# Designing a minibinder against a Nosematidae translation initiation factor 5A-like protein

The target is a Nosematidae protein containing a translation initiation factor 5A-like N-terminal domain. Its site is built largely from strands and loops, with both hydrophobic and polar side chains.

Target sequence: MENFCVFHEESIDRKDIKPGHYIKIDENKYTKVESTGSCKTGKHGSAKTLVSCKDISTGNNRDLVLTSSDKATVVKMAKFSAKLIDFDGTAVSLQDVNGNFVQLDVEKAMDDEDKKKIREVMESNQGVEEFDFVCKALPGYLKLDLIKPSKD

Starting binder, 92 residues: MKLLKEELGEDYQYLEYESDEGEKITVVVDEFNETGGIIFARIRIEIDGDESTKNVLVYVNASKIKNPYDKFYNLKDVVEKMIKHILKKRKQ

The two are predicted to dock like this:
């Protein structure tokens, strides 16, 4: 697994934008490409690339319109799996398979449903279940998605 | 666990601890880097002379580090949690 601490940005032509790309729209602000299309404004207008996106931080839809001279800055989202090693009520501490440690504020990094699940399991001494997470990172963005381990 | 020594430099932090069982723990934190409000550092830990080197970072929200925009980063809270975890695993 590659070290998630390094973010690589690449400048690409508008025509090379594909669903799944993460496009930088401002410092520490990214959108995920959902679909692309083209249009021509008016009978004699030049072709434009329409990019339908979702804002990574808010989940809101965002449309970009790019012309032939425009380029997009694309970044690869860092993704890695990690196990829960500590939860102190406000932050989770995780360790991945390479021994890297991650500490995150749960209020900013996790959905309310996942927070509830962690608290419920930590209050119960019934199972020997370990929490696994997928960590997703871009500059200015860090999110944890809980992977539910199989019970029984 | 008892903190015995702390040295905080411009791009360097050194810590010494003693565990409840008397183990001697030394920590070097260096190679600080901040990108997008996420702080990364190399953390090297020795316990009774046995090196445990980690490529970590992690303090993922710079607002959680006291004075994160000064030239000095203090990762003591993160380090202490790492040490506790390592010591727990050594007893298992």
């Amino acid at each position: 697994m590659e070290n998630f601490c390094v973010f690589h940005e690449e400048s690409i032509d508008r025509k090379d934008i594909k669903p799944g790309h993460y496009i930088k729209i401002d410092e520490n602000k990214y959108t995920k490409v959902e679909s692309t299309g083209s249009c021509k404004t008016g009978k004699h207008g030049s072709a434009k690339t329409l990019v339908s996106c979702k804002d990574i931080s808010t989940g809101n839809n965002r449309d970009l319109v790019l012309t032939s001279s425009d380029k997009a800055t694309v970044v690869k989202m860092a993704k890695f799996s990690a196990k829960l090693i500590d939860f102190d009520g406000t932050a989770v501490s995780l360790q991945d398979v390479n021994g890297n440690f991650v500490q995150l504020d749960v209020e900013k990094a996790m959905d309310d449903e996942d927070k509830k699940k962690i608290r419920e399991v930590m209050e119960s001494n019934q199972g020997v279940e370990e929490f696994d997470f997928v960590c997703k990172a871009l500059p200015g963005y860090l999110k944890l998605d809980l992977i539910k381990p199989s019970k029984d | 666990m008892k903190l015995l020594k702390e040295e905080l430099g411009e791009d360097y932090q050194y810590l010494e601890y003693e565990s409840d069982e008397g183990e001697k723990i030394t920590v070097v934190v260096d190679e600080f880097n901040e990108t997008g409000g996420i702080i990364f550092a190399r953390i090297r830990i020795e316990i009774d002379g046995d090196e445990s080197t980690k490529n970590v970072l992690v303090y993922v929200n710079a607002s959680k580090i006291k004075n994160p925009y000064d030239k000095f980063y203090n990762l003591k809270d993160v380090v202490e949690k790492m040490i506790k975890h390592i010591l727990k695993k050594r007893k298992q």

All structures and binding effects here come from prediction, not from laboratory measurement. Each candidate is compared with the template, the best design so far. Edits always refer to the binder.

## The binder's sheet and its surroundings

The candidate p.Ile38Arg/p.Val56Ala comes out behind in the prediction. In the template, Ile38 grazes target Phe7, Leu138 and Tyr141, while Val56 rests on target Asn100 and Phe101. The candidate cannot be placed reliably; a charge near hydrophobic residues or lost packing could each be responsible.

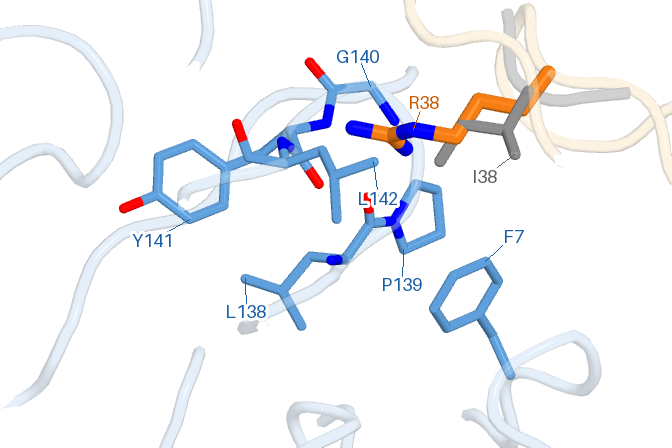
The p.Ile38Arg edit overlaid on the template's pose near target Phe7, Leu138 and Tyr141, with the old side chain gray, the new one orange and target residues blue. In every panel, a dashed line is a polar contact in that particular model; only those that persist from model to model count as bonds in the text.

With p.Gly36Val/p.Asn55Met, computed binding goes down. Gly36 forms a backbone hydrogen bond with target Gly140, whereas Asn55 has no lasting contact. No dependable pose emerges. Valine may distort a loop suited to glycine, though the edits are not tested separately.

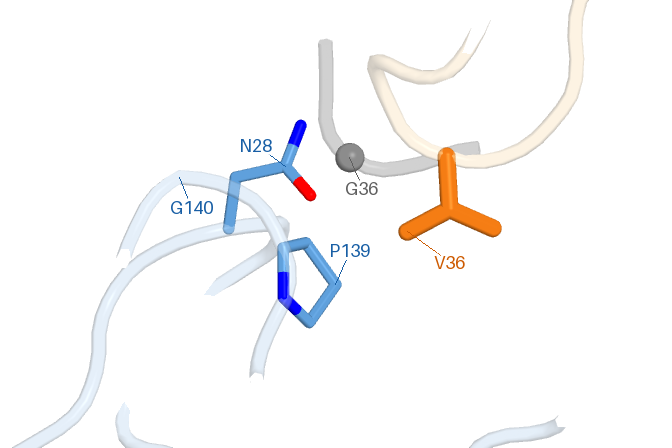
The p.Gly36Val edit beside target Asn28, Pro139 and Gly140.

The edit p.Val58Arg is expected to hurt. Val58 only brushes target Phe101, yet arginine leaves the binder's placement uncertain. A long, charged side chain probably fits poorly here.

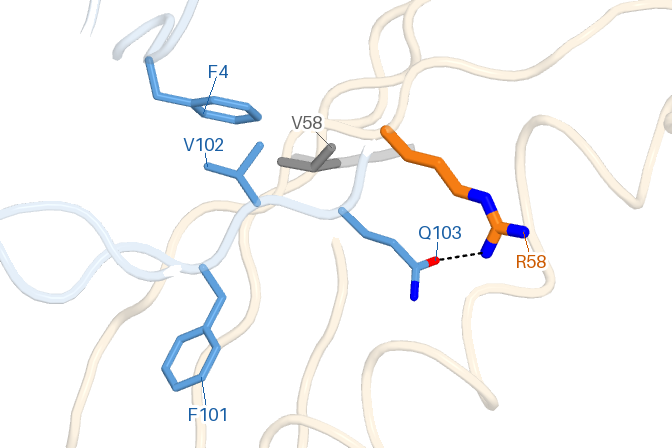
The p.Val58Arg edit with target Phe4, Phe101, Val102 and Gln103.

Computed binding stays about level with p.Leu57Tyr. Leucine lies against target Cys5. In a shifted pose, tyrosine hydrogen-bonds to target Asn3 and pairs its backbone with target Phe101 and Gln103. The Gly36 hydrogen bond and some packing disappear, perhaps cancelling those gains.

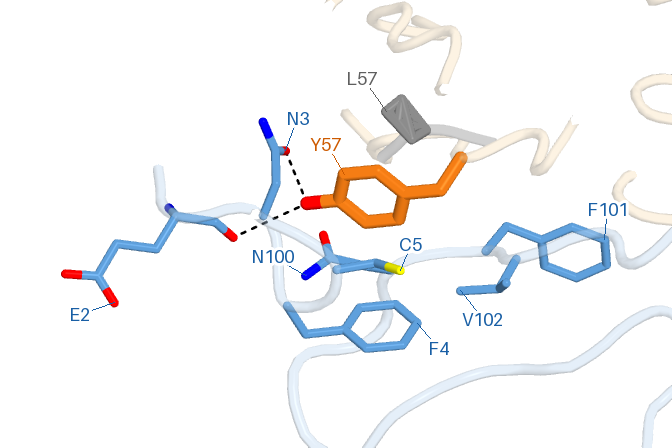
The p.Leu57Tyr edit near target Asn3, Cys5, Asn100 and Val102.

The calculation disfavors p.Phe40Leu/p.His85Asn. In the template, Phe40 covers target Cys5 and the binder's His85 meets target Ile85. Both edits remove a ring, and no trustworthy pose results. Lost packing is plausible, but neither edit can be singled out.

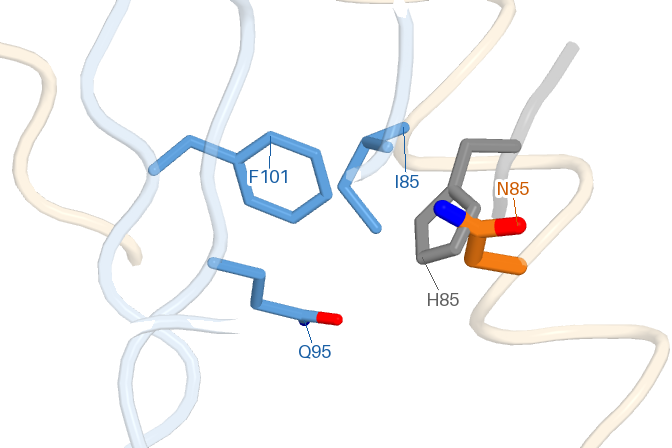
The p.His85Asn edit with target Ile85, Gln95 and Phe101.

## Strand 5 and the target's strand

The candidate p.Val58Ile/p.Val60Ile roughly ties with the template in the prediction. Position 58 trades a faint contact with target Phe101 for one with Gln103, and position 60 loses its light touch on target Gln103 and Leu142. The added methyl groups apparently find little to fill.

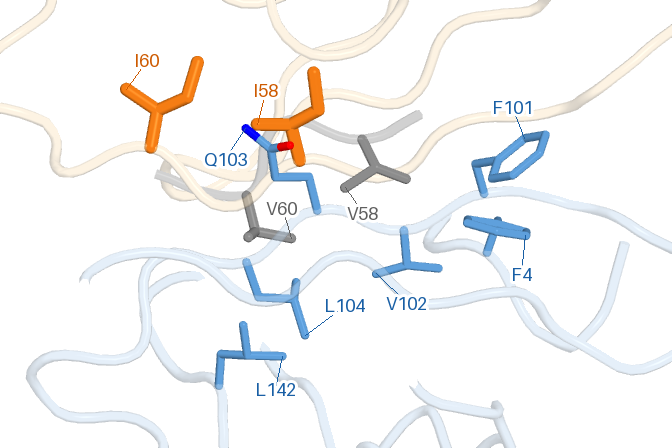
The p.Val58Ile/p.Val60Ile edits near target Phe101, Gln103 and Leu142.

For p.Asn55Tyr, predicted binding is essentially unchanged. Where asparagine made no stable contact, tyrosine packs against target Met1 and Asn100 and forms backbone hydrogen bonds with Asn100 and Phe101. However, the pose moves and binder Lys64 loses its salt bridge to target Asp105, suggesting an even trade.

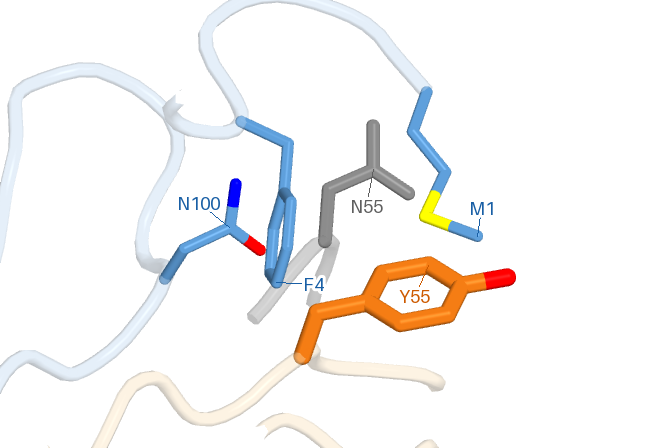
The p.Asn55Tyr edit beside target Met1, Phe4 and Asn100.

The pair p.Val56Thr/p.Leu57Trp is expected to make little difference. Thr56 merely skims target Gly99 and Asn100, giving up valine's packing. Trp57 leaves target Cys5 for Asn3 and Asn100, adding backbone hydrogen bonds. The gains and losses may balance.

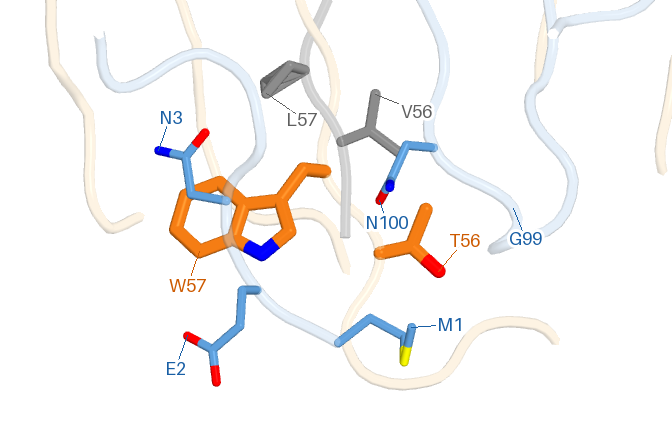
The p.Val56Thr/p.Leu57Trp edits near target Asn3, Gly99 and Asn100, with the template overlaid on the new pose.

The calculation is also indifferent to p.Leu57Ile. Isoleucine keeps target Cys5, adds Phe4 and Val102, and pairs its backbone with Phe101 and Gln103, while binder Val56 loses target Asn100. Position 57 seems to tolerate varied large side chains. The starting design remains the template.

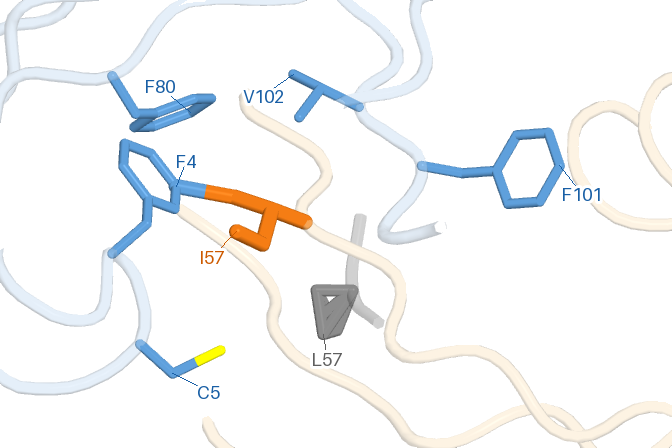
The p.Leu57Ile edit among target Phe4, Cys5 and Val102.

The candidate p.Tyr59Phe/p.Val78Ala is predicted to bind more tightly. Both original residues have only glancing contact with target Gln103. As the pose shifts, Phe59 settles on target Val102 and Leu104 and makes a backbone hydrogen bond with Gln103, against which Ala78 now packs. Removing a hydroxyl may suit this hydrophobic surface, and a smaller helix residue may allow closer approach, but their contributions cannot be separated. Both edits enter the template.

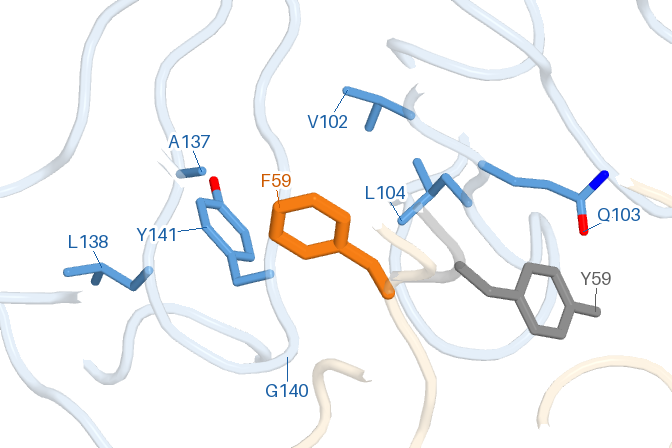
The p.Tyr59Phe edit near target Val102, Gln103 and Leu104, with the previous template overlaid on the new pose.

## The loops and helix around the sheet

The edit p.Ile38Leu is disfavored by the calculation. Both isomers pack against target Phe7 and Pro139, so the contacts do not explain the result. Isoleucine's branching near the backbone may suit the strand better.

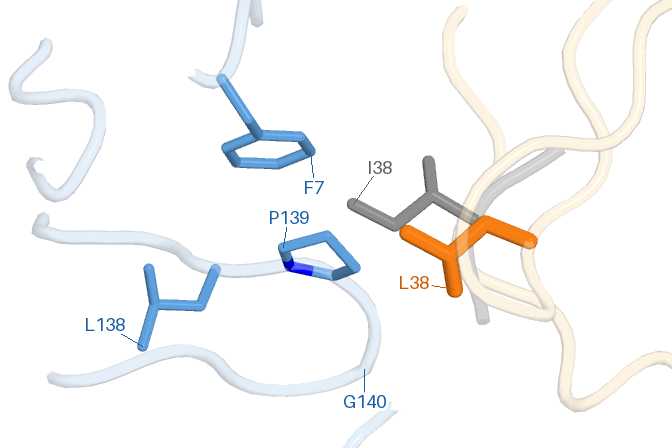
The p.Ile38Leu edit with target Phe7, Leu138 and Pro139.

With p.Ala62Pro, computed binding goes up sharply. Alanine has no persistent target contact, but proline sits against target Gly140. The pose adjusts, bringing binder Thr35 onto target Pro139 and Phe59 onto target Phe80, although binder Lys81 loses its salt bridge to target Asp86. Proline restricts the backbone and may hold this loop in a complementary shape. This candidate becomes the template.

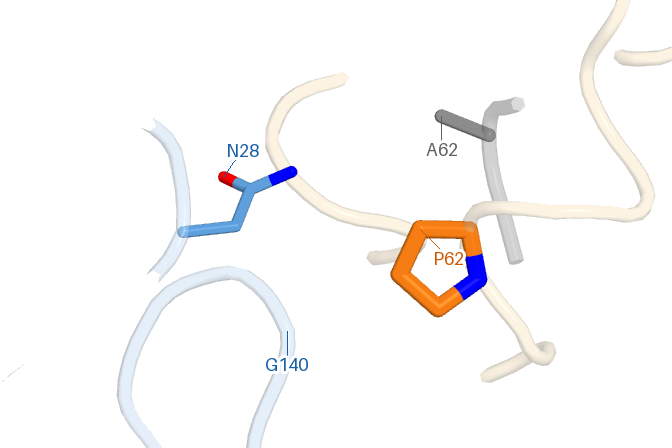
The p.Ala62Pro edit beside target Asn28 and Gly140.

The candidate p.Ile38Val/p.Lys81Phe falls far behind in the prediction. In the template, Ile38 contacts target Phe7 and Lys81 forms a salt bridge with target Asp88. The candidate has no reliable pose. Valine offers less packing surface and phenylalanine cannot pair with a carboxylate, so either edit could matter.

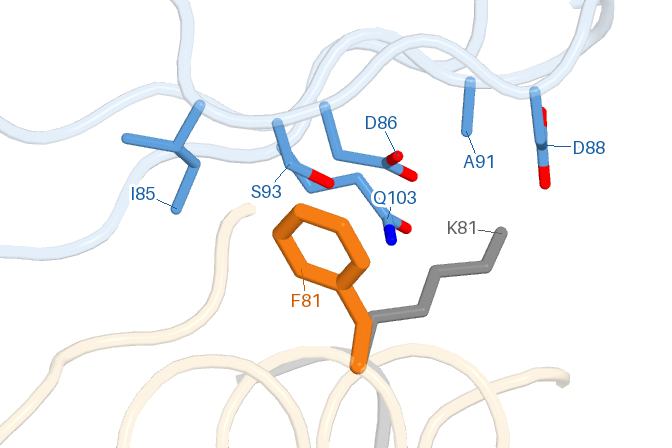
The p.Lys81Phe edit overlaid on the template's pose near target Ile85, Asp86 and Asp88.

Much weaker binding is predicted for p.Phe59His/p.Asn61Ser. Phe59 nestles among target Phe80, Val102, Leu104, Ala137 and Leu142. Histidine preserves the backbone pairing but, of these packing partners, keeps only Leu142, turning to target Ala109 and Tyr141. Ser61 still touches target Lys108 but lacks asparagine's hydrogen bonds to its backbone. Both losses may contribute.

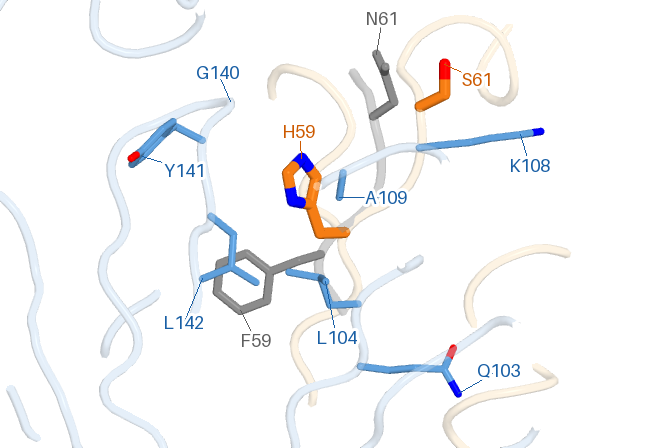
The p.Phe59His/p.Asn61Ser edits near target Leu104, Lys108, Ala109 and Leu142.

The combination p.Ile38Tyr/p.Ala78His is expected to hurt. Tyr38 retains target Phe7 and hydrogen-bonds to the backbone of target Tyr141. His78 extends alanine's packing on target Gln103 with hydrogen bonds to Ser93, Gln103 and the Val102 backbone. Yet binder Phe59 loses target Phe80 and Val102, and Thr35 loses target Pro139. The added bulk may disturb packing worth more than the new bonds.

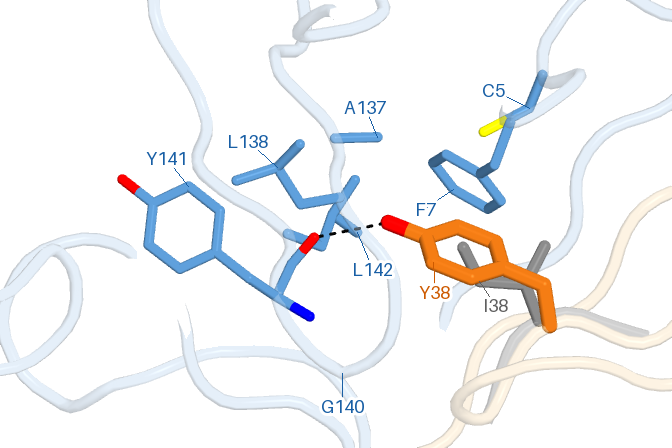
The p.Ile38Tyr edit with target Phe7, Leu138 and Tyr141.

Computed binding goes down steeply with p.Asn61Met. Asn61 grips the backbone of target Lys108 through both its side chain and its own backbone. Methionine instead lies against target Leu104, Asp105 and Ala109. The pose shifts, and binder Gly36 and Asn55 lose hydrogen bonds too. Together with the serine candidate, this suggests that asparagine's amide helps anchor the loop.

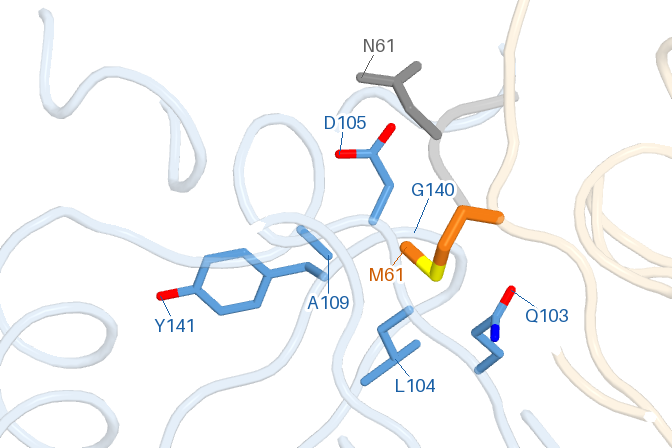
The p.Asn61Met edit near target Leu104, Asp105 and Ala109, with the template overlaid on the new pose.

## The interface as a whole

The best design carries p.Tyr59Phe/p.Ala62Pro/p.Val78Ala. It comes out far ahead of the starting binder in the prediction, with a confidently modelled interface.

Final sequence: MKLLKEELGEDYQYLEYESDEGEKITVVVDEFNETGGIIFARIRIEIDGDESTKNVLVFVNPSKIKNPYDKFYNLKDAVEKMIKHILKKRKQ

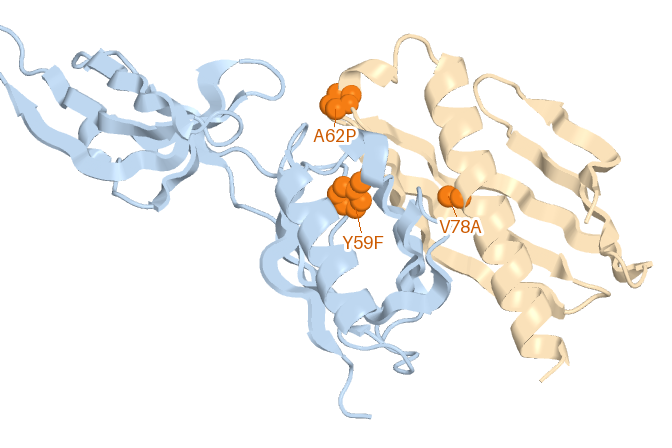
The final complex, with the target pale blue, the binder pale orange and side chains that differ from the start as orange spheres.

The predictions favor a binder strand whose residues 55, 57 and 59 pair with the backbone of target Phe101, Gln103 and Asp105. Position 59 appears to suit a nonpolar ring, reaching target Phe80, Val102, Leu104, Ala137 and Leu142. In the following loop, single edits support asparagine at 61, bonding to target Lys108, and proline at 62, against target Gly140. At 38, beside target Phe7, isoleucine is preferred to leucine.

Evidence from paired edits is less certain, but is consistent with keeping Gly36 by target Gly140, Phe40 on target Cys5, a small residue at 78, Lys81 opposite target Asp88 and His85 on target Ile85. Positions 55 and 57 accept some variation on the starting template. The calculations argue against arginine at 58, against losing the amide at 61, and against adding polar contacts at the expense of the packing around Phe59.